Scientist: How can a small protein grip a surface that mixes greasy side chains with acidic ones and leaves the backbone of a strand exposed? That is the problem at this site on the catalytic domain of a resolvase/invertase-type recombinase from Nocardia.

The target sequence is MDKTPAISYLRTDLCGVRQRWDEIRMRSLAKRLGYNLRKTITFSALSDDRISRLLDQIEREQAEAVFVPHLDHLEGEHNRVIAVADVVVDVDEVYVRWSPIGAVLDDPEQVDG

The starting 64-residue minibinder is SRKLKELKRFVRMAKFYLSKGIKSVFVPIVYPELVEERVRMLEKEGFVVEIRPDGFLRVRLPPQ

Modelled complex:
């Protein structure tokens, strides 16, 4: 039986020498929570469109959770990620998914419902 | 209804993560008119709830 898919996301410039340890800790945390960690995405400070590319990967992998070492890796854009996935932080904190888009930005021709 | 389904999902996810050793679950404050009901639903499950200024409820297990 397949486990719920997830991905991990790391800024290599924020991990520094700890990158391998951060990757190990993310895999261990995903296992503890029963997730199938499909892939680890790594970007550096030189990568463009990092959060938008992360959002694309969440959709492609159908990830229901994104694991990060710290919220700082999401550059203050964590609410964009929370809109589509739970965000699990390596200090045993979880931000539960909710998307206002499904509640607010429906088809303009439709009334609230 | 959609509001009730979302509130129940938030309770279910908080229970799941806390049962797995997560220390704090942050649940978005949606439908602010229902915040007191949401807090009551979570407290009924035995959780400690803090309303945060950043737009989340912080949900934890009570201290031992």
């Amino acid at each position: 039986m397949d486990k719920t898919p997830a991905i991990s996301y790391l800024r290599t410039d924020l991990c520094g020498v700890r990158q391998r340890w951060d990757e190990i800790r993310m895999r261990s945390l995903a296992k503890r929570l029963g997730y199938n960690l499909r892939k680890t995405i790594t970007f550096s400070a030189l990568s463009d469109d990092r959060i938008s590319r992360l959002l694309d990967q969440i959709e492609r992998e159908q990830a229901e959770a994104v694991f990060v070492p710290h919220l700082d890796h999401l550059e203050g854009e964590h609410n964009r990620v929370i809109a589509v996935a739970d965000v699990v932080v390596d200090v045993d904190e979880v931000y539960v998914r909710w998307s206002p888009i499904g509640a607010v930005l429906d088809d303009p021709e439709q009334v609230d419902g | 209804s959609r509001k009730l389904k979302e509130l129940k999902r938030f309770v279910r996810m908080a229970k799941f993560y806390l049962s797995k050793g997560i220390k704090s679950v942050f649940v978005p404050i949606v439908y602010p008119e229902l915040v007191e009901e949401r807090v009551r639903m979570l407290e009924k499950e035995g959780f400690v709830v803090e309303i945060r200024p950043d737009g989340f409820l912080r949900v934890r297990l009570p201290p031992q």

Colleague: Every structure and binding outcome here comes from computation, with nothing measured. In the starting model, the binder's first strand pairs with the target's through backbone hydrogen bonds, from Ser24 and Phe26 to target Asp92, Val94 and Val96. The binder's first helix lies alongside, its Tyr17 hydrogen-bonded to target Tyr35 and Asp86.

Scientist: What does E6I+R9Y+F10H do?

Colleague: Predicted affinity is higher, so this becomes the parent sequence. In the binder's helix, Ile6 trades glutamate's contact with target Trp98 for Ser99 and Leu105. Tyr9 meets target Pro100 and hydrogen-bonds to Arg97, removing a close pairing of positive charges, while His10 bonds to the backbone of target Arg97 and Trp98. Any of these could contribute.

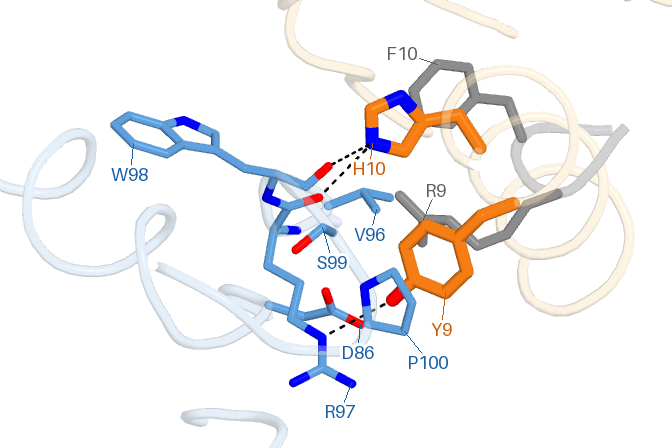
R9Y and F10H near target Arg97, Trp98 and Pro100, with old side chains gray, new ones orange and target residues blue. Throughout, dashed lines are the polar contacts of just the one model drawn; some don't hold up in repeat predictions, and the text doesn't count them.

Scientist: And I6S+H10A+F56V?

Colleague: That lowers predicted affinity. Binder Ser6 gains a hydrogen bond to the target backbone but leaves Leu105, and Ala10 loses histidine's hydrogen bonds. Val56, on the binder's third strand, hardly reaches target Tyr95. The smaller side chains probably cover too little surface.

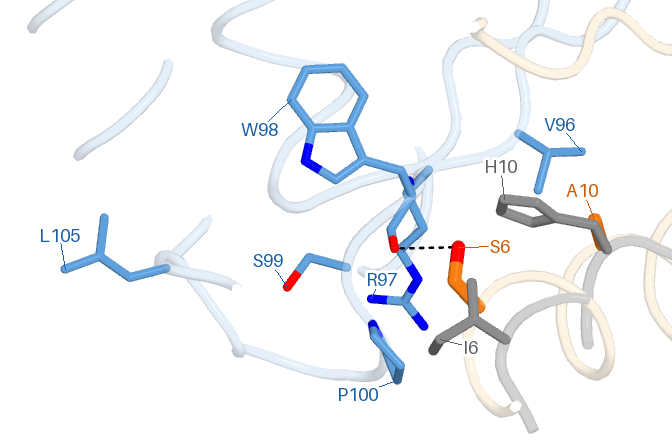
I6S and H10A beside target Arg97, Trp98 and Leu105.

Scientist: What about R2E+K8E+L61P?

Colleague: Predicted affinity is essentially unchanged, and the parent sequence stays. Binder positions 8 and 61 have no lasting target contact either way. Glu2 gives up arginine's salt bridge to target Asp107, which suggests that bridge matters little here.

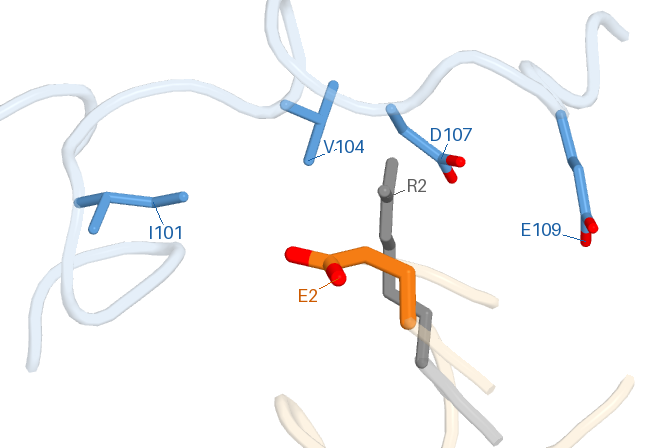
R2E near target Val104 and Asp107.

Scientist: How does R2L+Y9E+P28V fare?

Colleague: It has higher predicted affinity and is the new parent sequence. The binder shifts, with Leu2 settling against target Val104 and Lys23 forming a salt bridge to target Asp92. Val28, on the pairing strand, keeps proline's contact with target Trp98, and valine generally suits strands better. These gains may outweigh Glu9 only grazing target Pro100.

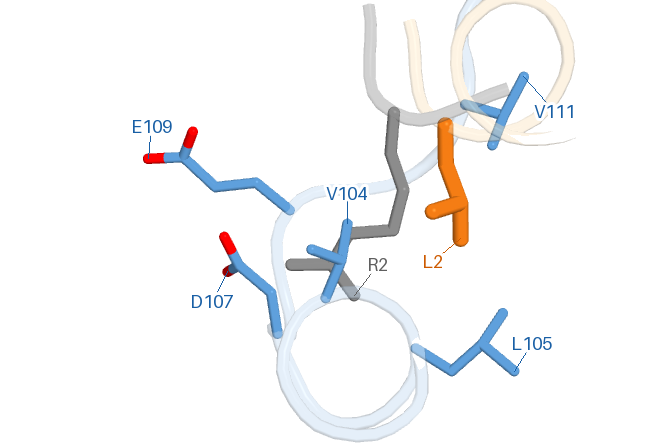
R2L near target Val104, Leu105 and Asp107.

Scientist: What happens with K20I+K23N+S24H?

Colleague: Predicted affinity is much lower, and no reliable complex emerges. In the parent sequence, binder Lys20 rests on target Leu33, while Lys23 and Ser24 bond to the target's strand backbone. Asparagine cannot keep the salt bridge to target Asp92, and histidine may crowd the pairing, but that is conjecture.

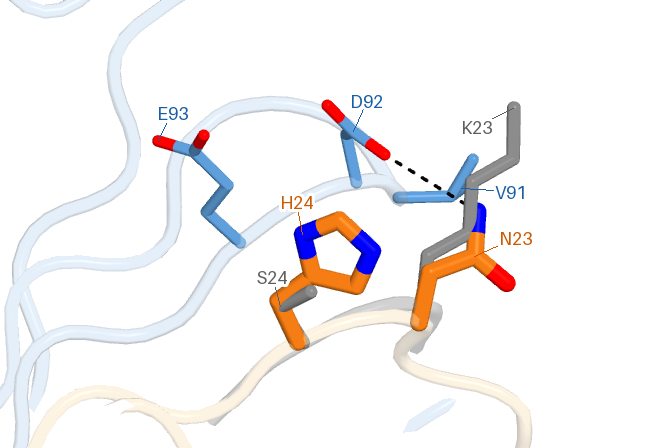
K23N and S24H by target Val91, Asp92 and Glu93.

Scientist: And K3A+V25P+F56K?

Colleague: Again predicted affinity is far lower, with the binder's placement uncertain. Its Lys3 had no regular contact. Pro25 removes a backbone NH within the pairing strand and may distort it, while Lys56 puts a charge where phenylalanine met target Tyr95.

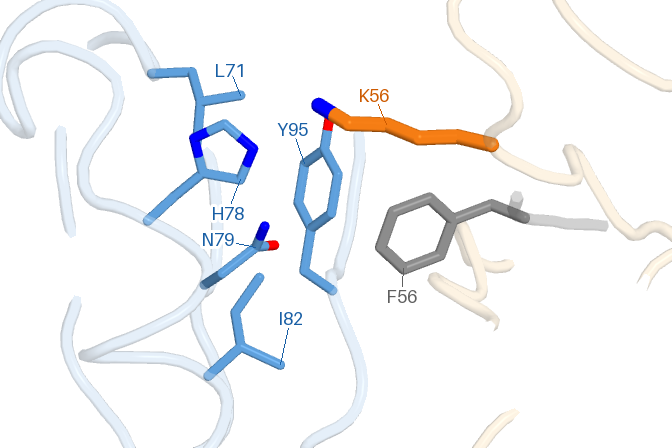
F56K near target Ile82 and Tyr95.

Scientist: What does Y17L+K20Q+V25M give?

Colleague: Lower predicted affinity. Binder Leu17 still touches target Val94 but loses Leu33 and the hydrogen bonds to Tyr35 and Asp86. Binder Gln20 retains target Leu33, and Met25 reaches Val96. Losing tyrosine is the likeliest cost, since its ring and hydroxyl suit this partly greasy, partly polar spot.

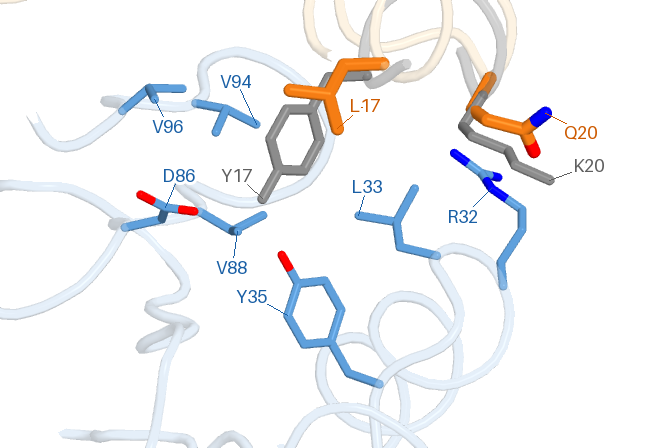
Y17L and K20Q among target Leu33, Tyr35, Asp86 and Val94.

Scientist: How about L4I+S24D+Y31L?

Colleague: Predicted affinity ends up much lower. Binder positions 4 and 31 stay off the interface. Asp24 preserves the strand pairing but brings a negative charge close to target Glu93, and binder Lys23 loses its salt bridge. Repulsion from this acidic edge is a plausible cause.

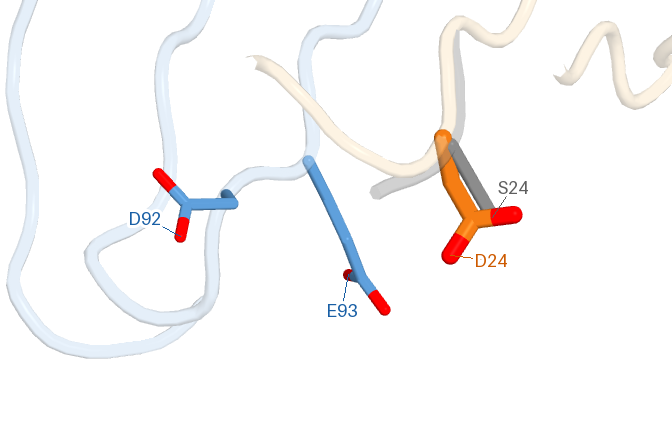
S24D beside target Asp92 and Glu93.

Scientist: And V25Q+V28I+F56Y?

Colleague: This variant has far lower predicted affinity. Binder Tyr56 adds a hydrogen bond to target Asn79, but Ile28 only brushes Trp98, and binder Val27 loses target Val96. Gln25 now lies against target Val94 and Val96, where a polar amide may be poorly satisfied.

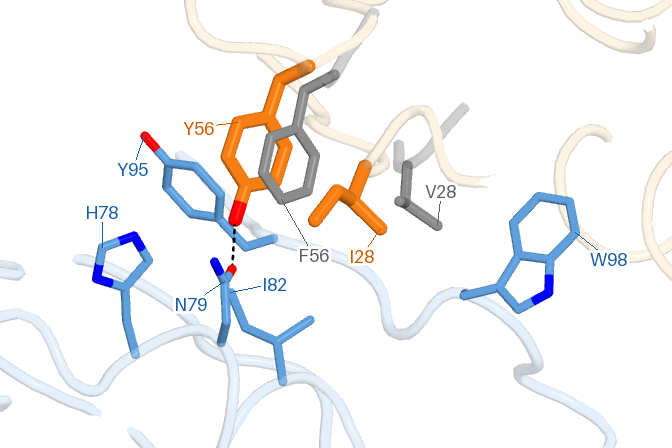
F56Y and V28I with target Asn79, Tyr95 and Trp98.

Scientist: What comes of I6V+K23L+F56L?

Colleague: A much lower predicted affinity. Binder Val6 scarcely reaches target Ile101, which isoleucine contacted. In the loop, Leu23 loses the salt bridge to target Asp92 and the backbone bond to Val91. Leu56 still meets target Tyr95, so the visible losses lie with the other mutations.

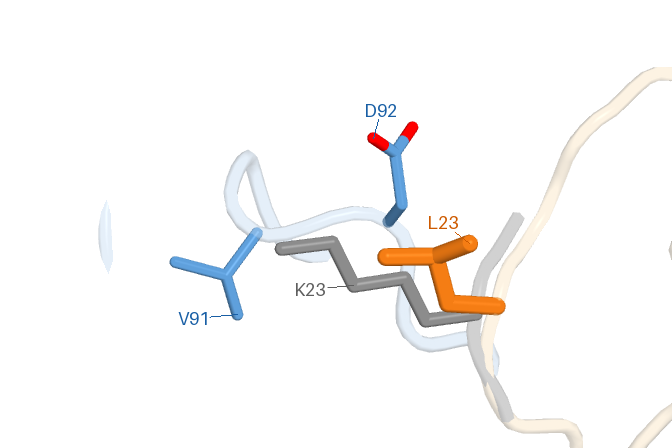
K23L beside target Val91 and Asp92.

Scientist: What about M13D+Y17F+G21V+V28Y?

Colleague: Predicted affinity is far lower, without a dependable binding arrangement. Binder Asp13 puts a charge where methionine covered target Val96, and Phe17 lacks the hydroxyl for target Tyr35 and Asp86. Val21 may strain the binder's loop, and Tyr28 adds bulk near target Trp98. Their effects cannot be separated.

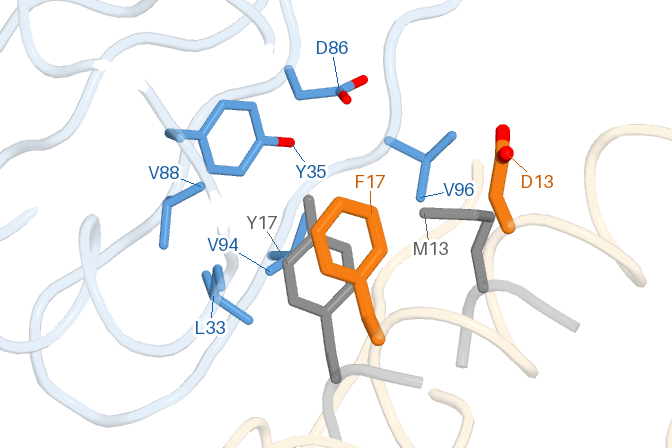
Y17F and M13D near target Tyr35, Asp86 and Val96.

Scientist: And S1Y+M13L+Y17A+K23Q?

Colleague: Much lower predicted affinity here too, and the model cannot place the binder with confidence. Binder Ser1 was peripheral and Leu13 remains hydrophobic. I suspect Ala17, which removes the ring against target Leu33 and Val94, and Gln23, which removes the charge facing target Asp92.

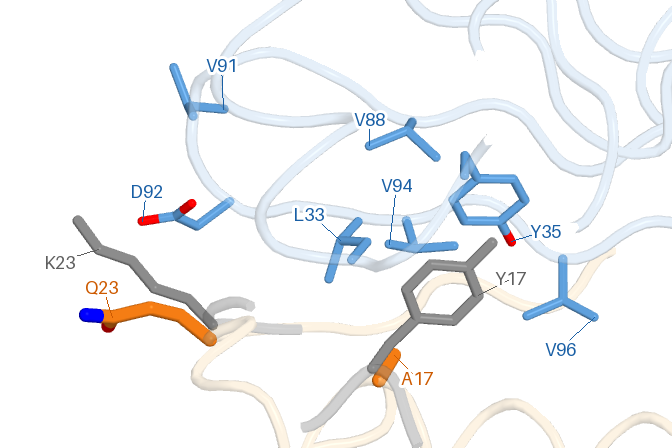
Y17A and K23Q near target Leu33, Tyr35, Asp92 and Val94.

Scientist: How does L2R+E9Y+K15R+F56L turn out?

Colleague: Predicted affinity is much higher, making this the parent sequence. Binder Arg2 lies along target Val104, Leu105 and Gln110 and hydrogen-bonds to the Asp107 backbone. Tyr9 covers target Val96, Pro100 and Ile101 and bonds to the Arg97 backbone. Both offer a nonpolar body with a polar tip, which seems to suit this region. Binder Arg15 stays clear, Leu56 keeps target Tyr95, and Lys5 and Phe16 gain target Val104 and Leu33, respectively.

An earlier parent sequence also had Arg2 and Tyr9, and replacing them accompanied a gain, so their value probably depends on how the binder sits.

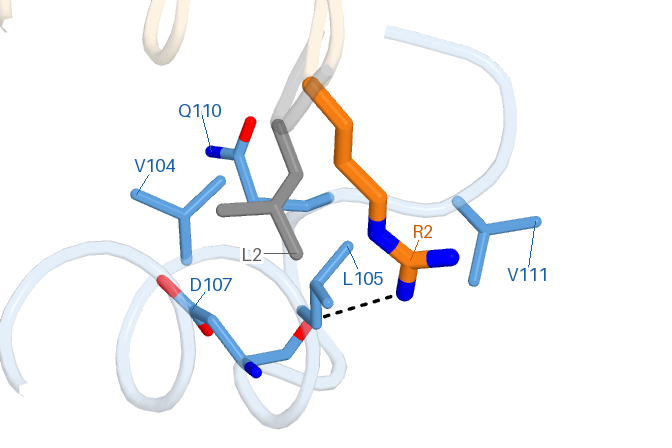
L2R among target Val104, Leu105, Asp107 and Gln110.

Scientist: What does R2Y+Y9H+V30A do?

Colleague: Predicted affinity comes out lower. Binder Tyr2 loses arginine's contacts, His9 merely skims target Val96, and Ala30, in a loop, no longer reaches target Ile101. Together they appear to uncover the target's hydrophobic helical patch.

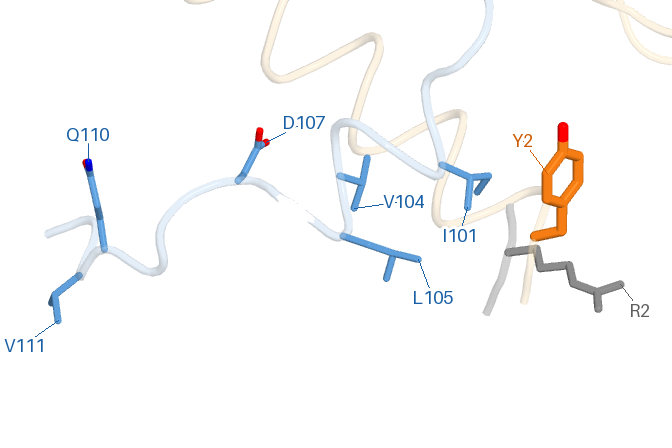
R2Y near target Val104, Leu105 and Gln110.

Scientist: And F16Q+V25A+V28I?

Colleague: For that variant, predicted affinity is far lower. Binder Gln16 gives up phenylalanine's contact with target Leu33, while Ala25 and Ile28 keep much the same contacts as before. The lost ring may matter, and alanine could weaken the strand, but the contacts do not fully explain so large a drop.

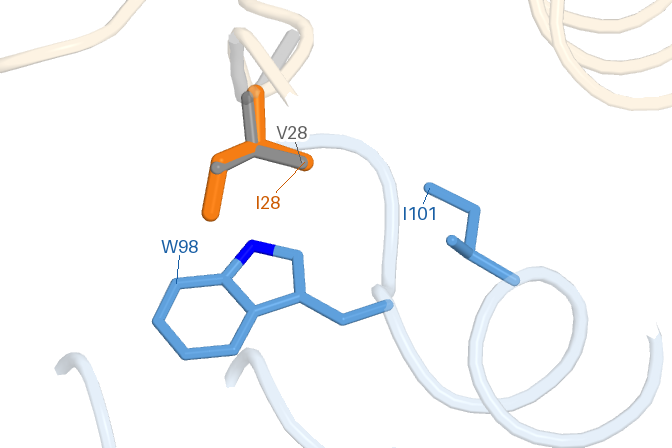
V28I beside target Trp98 and Ile101.

Scientist: What about R2Y+H10Y+S24A?

Colleague: It leaves predicted affinity much lower. Of arginine's partners, binder Tyr2 retains only target Gln110. Tyr10 gains target Val96, but binder Ile6 loses Ile101 and Tyr9 loses its bond to the Arg97 backbone. Ala24 preserves the strand pairing, so the trouble seems to lie along the helix.

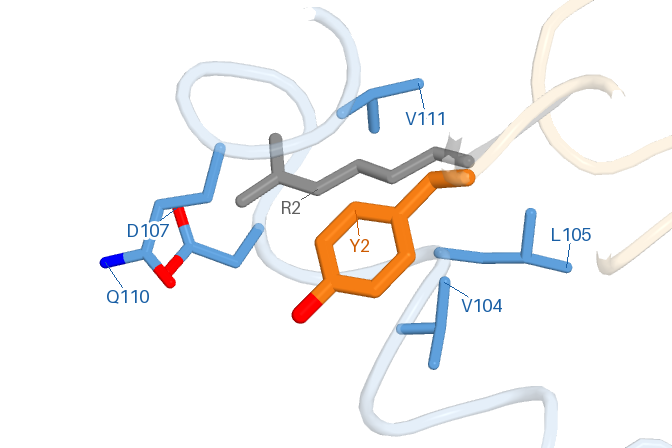
R2Y with target Val104, Asp107 and Gln110.

Scientist: How does S24V+F26P+L56G fare?

Colleague: Predicted affinity is far lower. Binder Val24 keeps its backbone bonds, but Pro26 loses those to target Val94 and Val96, consistent with proline having no NH to donate. Gly56 leaves target Tyr95. The binder shifts, and a new salt bridge from its Arg58 to target Glu93 apparently cannot compensate.

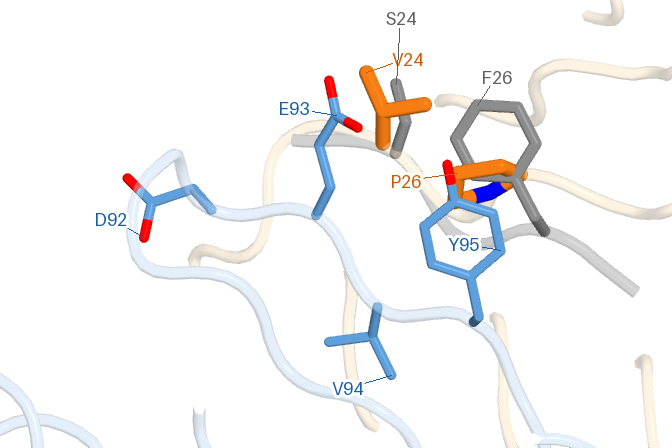
F26P and S24V along target Asp92, Glu93, Val94 and Tyr95.

Scientist: And R2S+Y9A+F26Y?

Colleague: That gives much lower predicted affinity, with the binder displaced. Its Tyr26 keeps phenylalanine's contacts, but Ser2 loses the target and Ala9 retains only target Pro100. Shortening those helix side chains is the likelier cause.

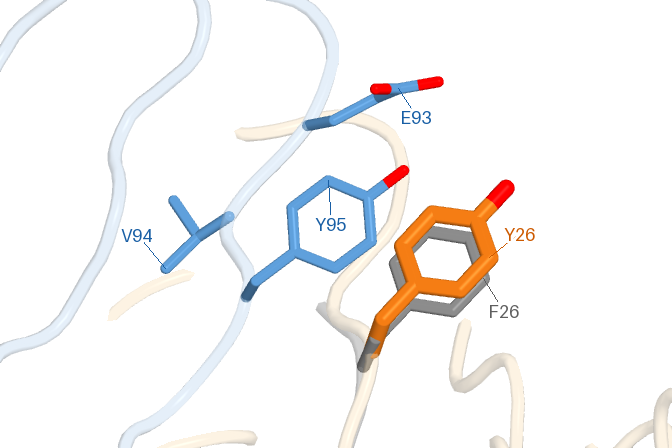
F26Y beside target Glu93, Val94 and Tyr95.

Scientist: What happens with R2K+I6T+F16E?

Colleague: Predicted affinity is far lower, and the binder moves. Its Lys2 keeps only target Gln110, Thr6 leaves Ile101 for faint contacts with the target's tail, and Glu16 loses Leu33. Preserving the positive charge at position 2 is not enough in this combination, which sheds hydrophobic contact at both ends of the helix.

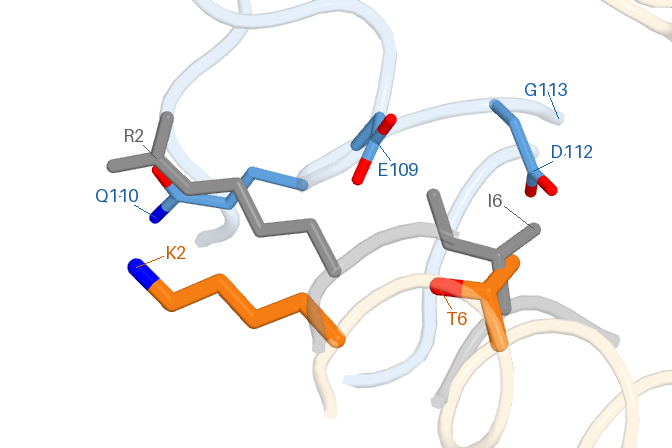
R2K and I6T near target Gln110, Asp112 and Gly113, with the old binder laid onto the new pose.

Scientist: Which design is best overall?

Colleague: The one produced by L2R+E9Y+K15R+F56L. Relative to the start it carries E6I+R9Y+F10H+K15R+P28V+F56L, with much higher predicted affinity and a confidently modelled interface.

Its sequence is SRKLKILKYHVRMARFYLSKGIKSVFVVIVYPELVEERVRMLEKEGFVVEIRPDGLLRVRLPPQ

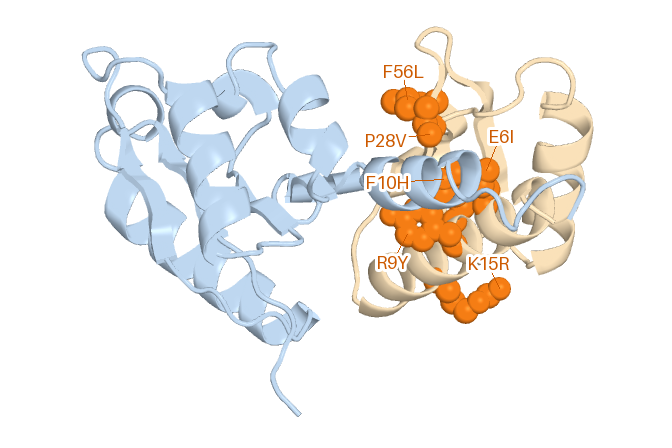
The final complex, with the target pale blue, the binder pale orange and side chains that differ from the start as orange spheres.

Scientist: So what does this target want from a binder?

Colleague: Mutations always came in groups, so each preference is an inference. The predictions favor an intact strand pairing through binder Ser24 and Phe26, with Lys23 facing target Asp92, Val28 against Trp98, and leucine or phenylalanine at binder position 56 against Tyr95.

Along the binder's helix, they favor Tyr17 reaching target Tyr35 and Asp86, Phe16 over Leu33, and hydrophobic Met13 over Val96. In the final arrangement, binder Arg2, Ile6 and Tyr9 cover the target's patch from Pro100 to Leu105, with the arginine and tyrosine also bonding to its backbone.

They disfavor proline at binder positions 25 and 26, an acid at position 24 beside target Glu93, and small or polar replacements that leave the target's hydrophobic surface bare.